Tuning a helical minibinder against the strands of YqfC

A site built mostly from β-strands poses a mixed chemical problem. Its exposed aromatic and aliphatic side chains need covering, yet they lie among charged residues and backbone groups that are costly to take away from water without supplying a partner. Here the site belonged to the clostridial sporulation protein YqfC, and the binder was a helical miniprotein of 66 residues.

Target sequence: MLKDWIQETQVLPEEIIQDIPVLYVLGQKEIKIMNYKKILHYSPEEMVLLLNANRLIVSGEALNIDYFNEDEICIRGHVISITYQSG

Starting binder sequence: SIFDRALAQYDLAVAAVDQGDADQALKHYVEFRRLYEKLPAREKRQLQGKEQSLTKAVAKLLIANQ

Every structure and binding outcome below came from computation, and nothing was measured.

Step 1 was Leu26→Phe in the binder's second helix, where leucine rested against target Phe68 and Glu70. Predicted affinity improved, and the variant became the running best. The ring kept those contacts and also reached target Asn69, so it probably covered more of the place where the strand runs into a loop.

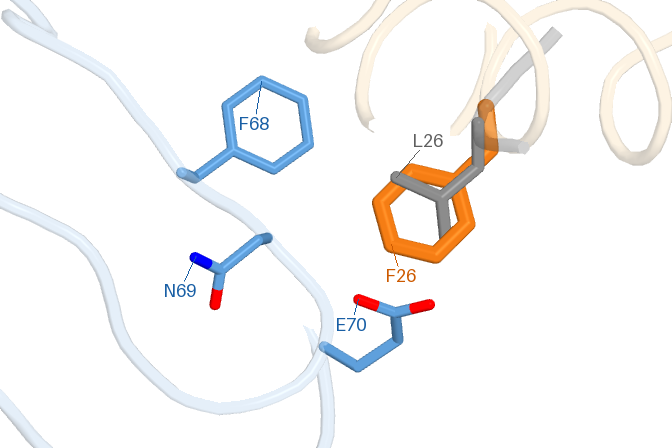
Leu26→Phe beside target Phe68, Asn69 and Glu70, with the old side chain gray, the new one orange and the target's residues blue. Throughout, dashed lines are the polar contacts of just the one model drawn; some don't hold up in repeat predictions, and the text doesn't count them.

Step 2 was Ala59→Ile in the third helix, where the alanine methyl lay against target Phe68. The variant fell far below the running best in the predictions and was dropped. Isoleucine touched target Ile39 and Ile65 as well as Phe68, but its bulk may have kept the helix from seating closely. Touching more residues need not mean fitting better.

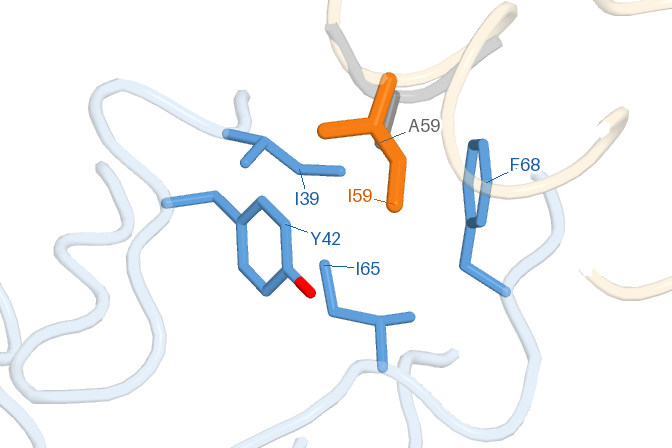
Ala59→Ile, with target Ile39, Tyr42, Ile65 and Phe68.

Step 3 was Gln66→Asn at the binder's C-terminus, where glutamine hydrogen-bonded to the backbone of target Ile39 and leaned on Leu40. With this edit the binder was predicted to hold the target more tightly, and Asn66 was carried forward alongside Phe26. Asparagine kept the hydrogen bond and gave up the Leu40 contact. A shorter amide may have made the same bond at a smaller cost in flexibility.

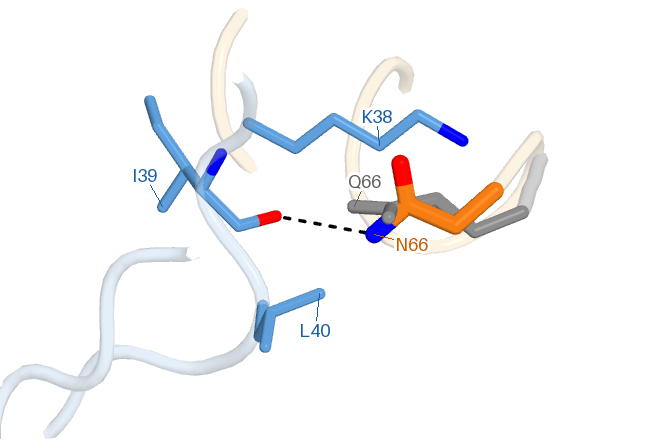
Gln66→Asn, with target Lys38, Ile39 and Leu40.

Step 4 was Arg33→Phe in the second helix, where arginine lay against target Tyr67. Modelled affinity was badly compromised, so arginine stayed. Phenylalanine still met Tyr67, which left the loss unexplained by contacts alone. Possibly the tyrosine ring and the nearby acidic target Asp66 suited a long, positively charged neighbor.

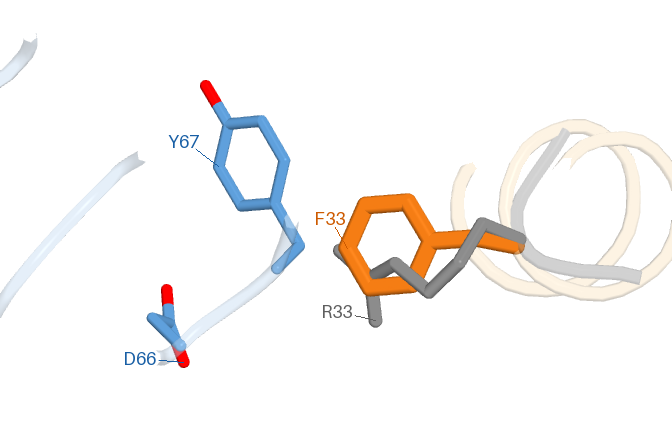
Arg33→Phe, with target Asp66 and Tyr67.

Step 5, Ala59→Val, returned to the methyl that faced target Phe68. This variant was computed to underperform the running best by a wide margin and was set aside. Valine reached target Ile65 in addition to Phe68. As with isoleucine, the likely trouble was a β-branched side chain in a tight space, perhaps compounded by its weaker preference for a helix.

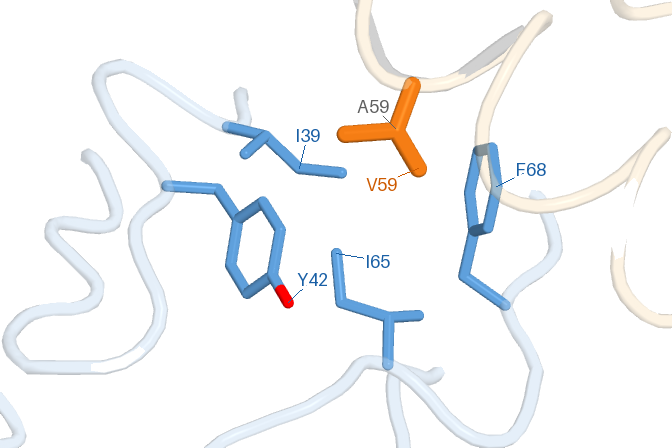
Ala59→Val, with target Ile39, Tyr42, Ile65 and Phe68.

Step 6 was Phe26→Thr, replacing the ring that spanned target Phe68, Asn69 and Glu70. Once threonine was in place, the binder was expected to bind far more loosely, and the edit was discarded. The complex could not be placed reliably enough to read new contacts. A short, partly polar side chain presumably could not cover what leucine or phenylalanine had covered.

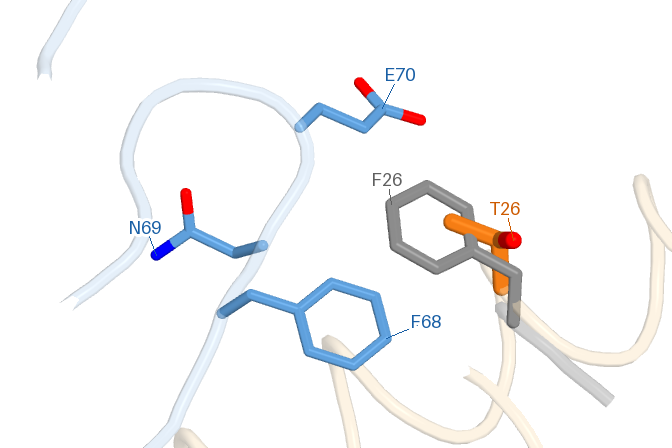
Phe26→Thr, with target Phe68, Asn69 and Glu70.

Step 7 was Tyr29→Ile in the second helix, where tyrosine pressed against target Phe68. Predicted affinity dropped sharply, and tyrosine was retained. No trustworthy binding geometry emerged for the variant. The result suggested that being hydrophobic was not enough at this position.

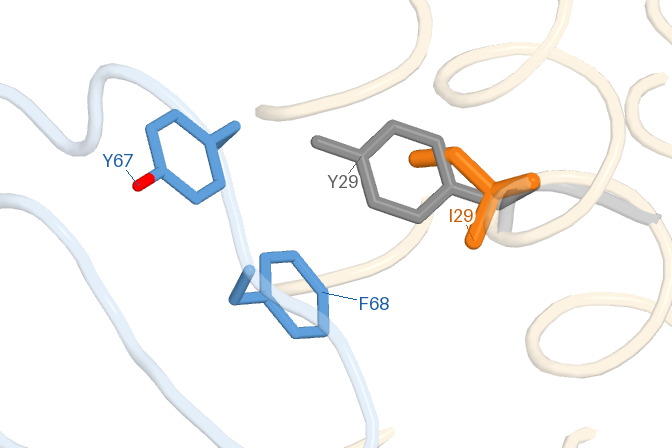
Tyr29→Ile laid onto the earlier design's pose, with target Tyr67 and Phe68.

Step 8 was Lys56→Trp in the third helix, where lysine ran alongside target Tyr42. In the predictions it trailed the running best badly and was not kept. Its placement on the target was uncertain, so any explanation is tentative. A flexible lysine can lay its methylenes on a ring while keeping its charge in water, whereas a rigid indole may have found no room.

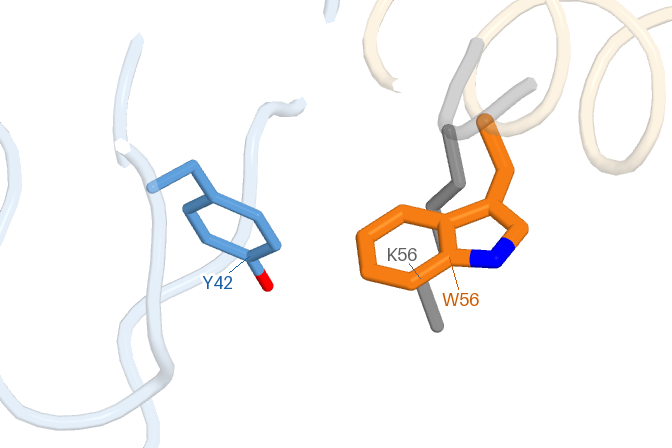
Lys56→Trp, with target Tyr42.

Step 9, Tyr29→Phe, removed only the hydroxyl from the ring that contacted target Phe68. The resulting binder was modelled as binding much more weakly, and Tyr29 stayed. There was no dependable pose to inspect, but so narrow a change pointed to the hydroxyl itself, perhaps as a hydrogen-bonding group.

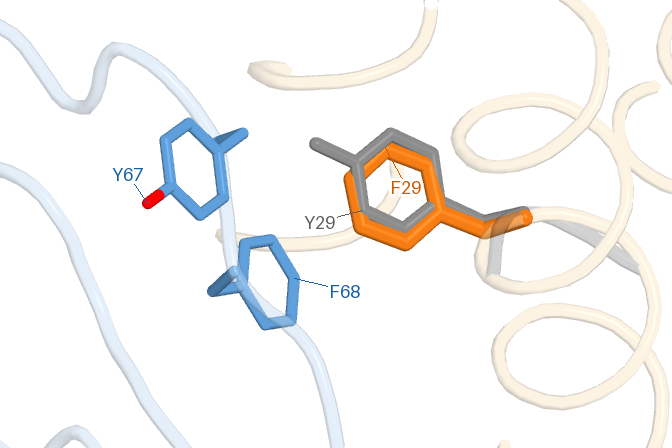
Tyr29→Phe laid onto the earlier design's pose, with target Tyr67 and Phe68.

Step 10 was Tyr29→Met, which put a flexible thioether in place of the same ring beside target Phe68. Computed affinity suffered heavily, and the edit was rejected. Again the binder had no convincing position on the target. Methionine often adapts to an aromatic neighbor, but it apparently could not replace a rigid ring with a polar tip.

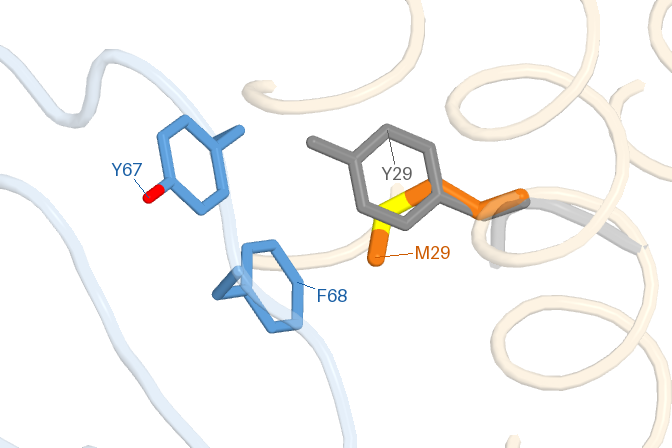
Tyr29→Met laid onto the earlier design's pose, with target Tyr67 and Phe68.

Step 11 was Phe26→Ala, at the position lying over target Phe68, Asn69 and Glu70. Its predicted standing was far below the running best, which kept Phe26. The bound arrangement was too uncertain to interpret. Taken with threonine, this suggested that a short side chain left an important patch uncovered.

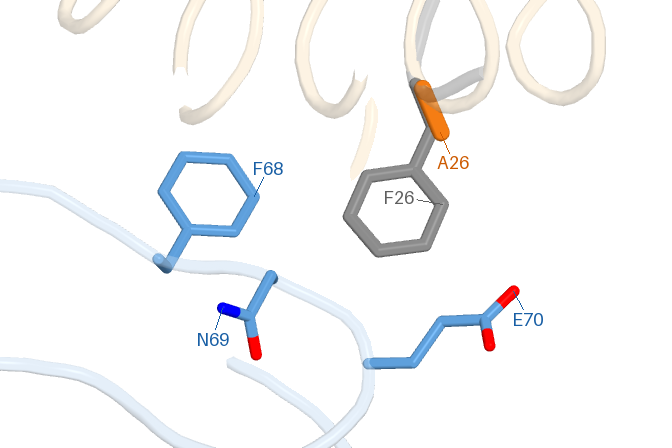
Phe26→Ala laid onto the earlier design's pose, with target Phe68, Asn69 and Glu70.

Step 12 was Arg33→Met, exchanging the arginine against target Tyr67 for an unbranched neutral chain. With methionine the binder was predicted to hold on far less tightly, so Arg33 remained. The new side chain only grazed target Asp66 and Tyr67. Since neither a ring nor a flexible hydrophobe stood in for arginine, its charge, its reach or both probably mattered.

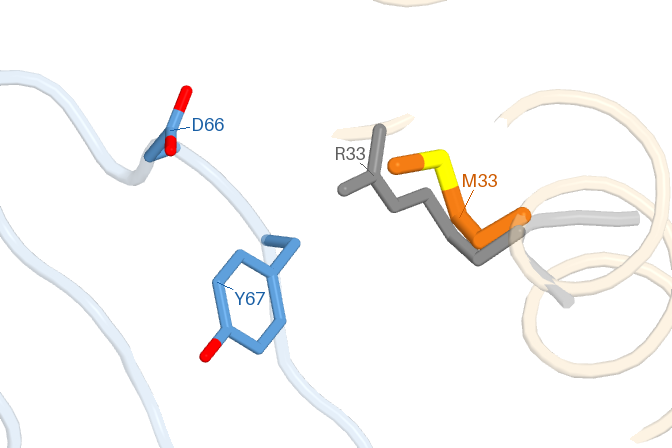
Arg33→Met, with target Asp66 and Tyr67.

Step 13 was Glu51→Asn in the third helix, where glutamate made only glancing contact with target Asp66. Predicted affinity rose, and Asn51 joined Phe26 and Asn66 in the running best. Asparagine's contact with Asp66 was just as faint, so packing did not explain the gain. Removing a negative charge near a target carboxylate may have relieved repulsion.

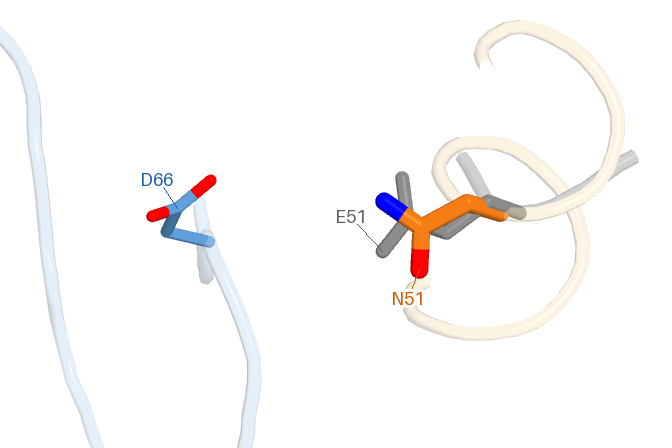
Glu51→Asn, with target Asp66.

Step 14 was Phe26→Glu, again replacing the ring against target Phe68, Asn69 and Glu70. It was predicted to underperform the running best and was dropped. Glutamate merely brushed Glu70, and binder Lys56 and Ala59 lost their contacts with target Tyr42. Lost coverage and neighboring like charges may have shifted the binder enough to affect its third helix.

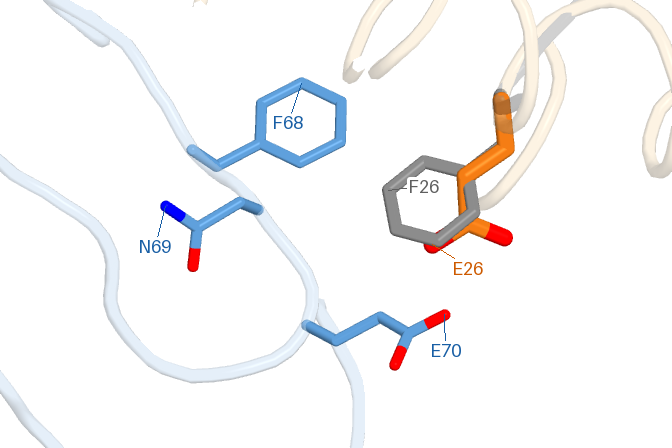
Phe26→Glu, with target Phe68, Asn69 and Glu70.

Step 15 was Ala15→Asp in the first helix, where alanine had no consistent contact with the target. The edited binder was expected to bind about as before, and the running best was left unchanged. Aspartate found no lasting partner on the target either, probably because the position lay away from the interface.

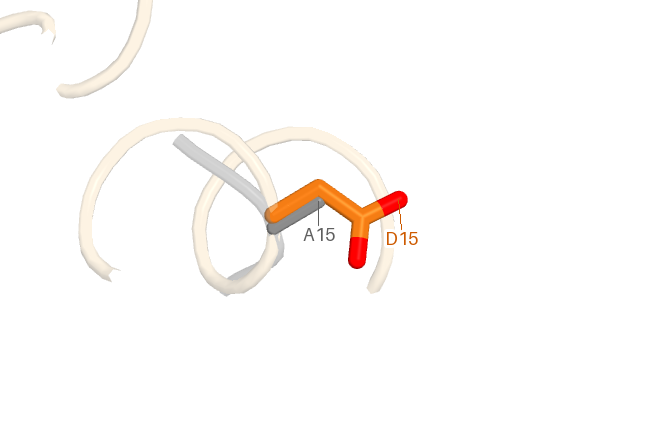
Ala15→Asp, with no target residue near enough to be drawn.

Step 16 was Tyr29→Gln. In the running best at this point, the tyrosine both lay against target Phe68 and hydrogen-bonded to its backbone. Modelled affinity fell steeply, and the edit was not adopted. Glutamine scarcely reached Phe68, and although binder Arg33 gained a hydrogen bond to the backbone of target Asp66, binder Ala59 lost touch with target Tyr42. All the replacements at position 29 fit the inference that ring and hydroxyl were needed together.

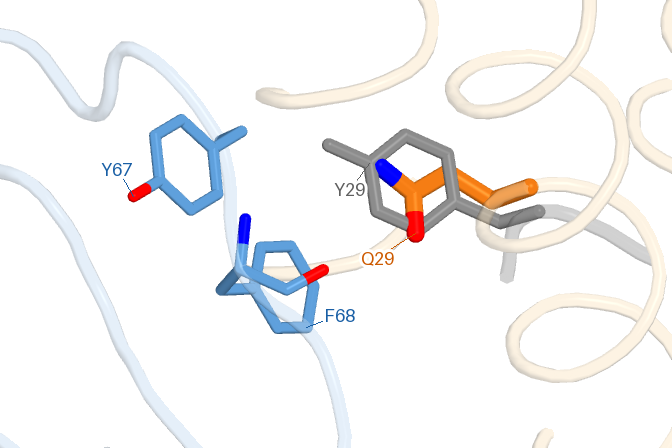
Tyr29→Gln, with target Tyr67 and Phe68.

The best design overall carried Leu26→Phe, Glu51→Asn and Gln66→Asn. It was predicted to bind far better than the starting design, and its interface was modelled with confidence.

Final binder sequence: SIFDRALAQYDLAVAAVDQGDADQAFKHYVEFRRLYEKLPAREKRQLQGKNQSLTKAVAKLLIANN

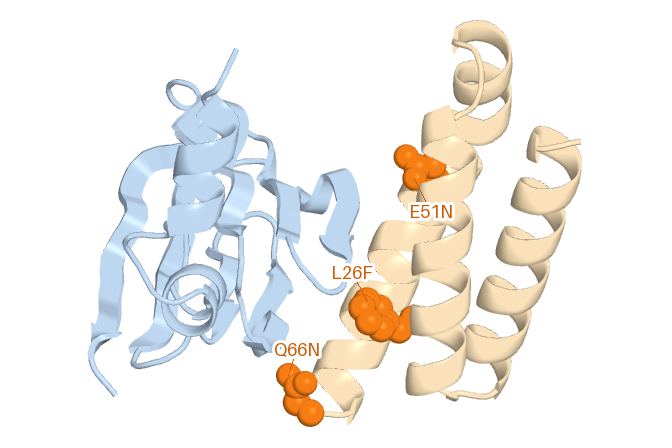
The whole final complex, with the target pale blue, the binder pale orange and the side chains that differ from the start as orange spheres.

What the predictions favored was a close enclosure of target Phe68 by binder Phe26, Tyr29, Thr55, Val58, Ala59 and Leu62. Position 26 did best with a large hydrophobic ring, position 29 with tyrosine for both packing and a backbone hydrogen bond, and position 59 with a small alanine. Flanking that center, they favored long cationic side chains against the target's tyrosines, Arg33 on Tyr67 and Lys56 on Tyr42. At the margins they preferred a short amide at binder position 66, bonded to the backbone of target Ile39, and neutral asparagine over glutamate at position 51. Binder Val30, Lys60 and Ile63 completed the interface, though these, like Thr55, Val58 and Leu62, were never varied. The changes to avoid, on these predictions, were short or acidic residues at 26, any of the tested substitutes for tyrosine at 29, neutral hydrophobes at 33, tryptophan at 56 and β-branched bulk at 59.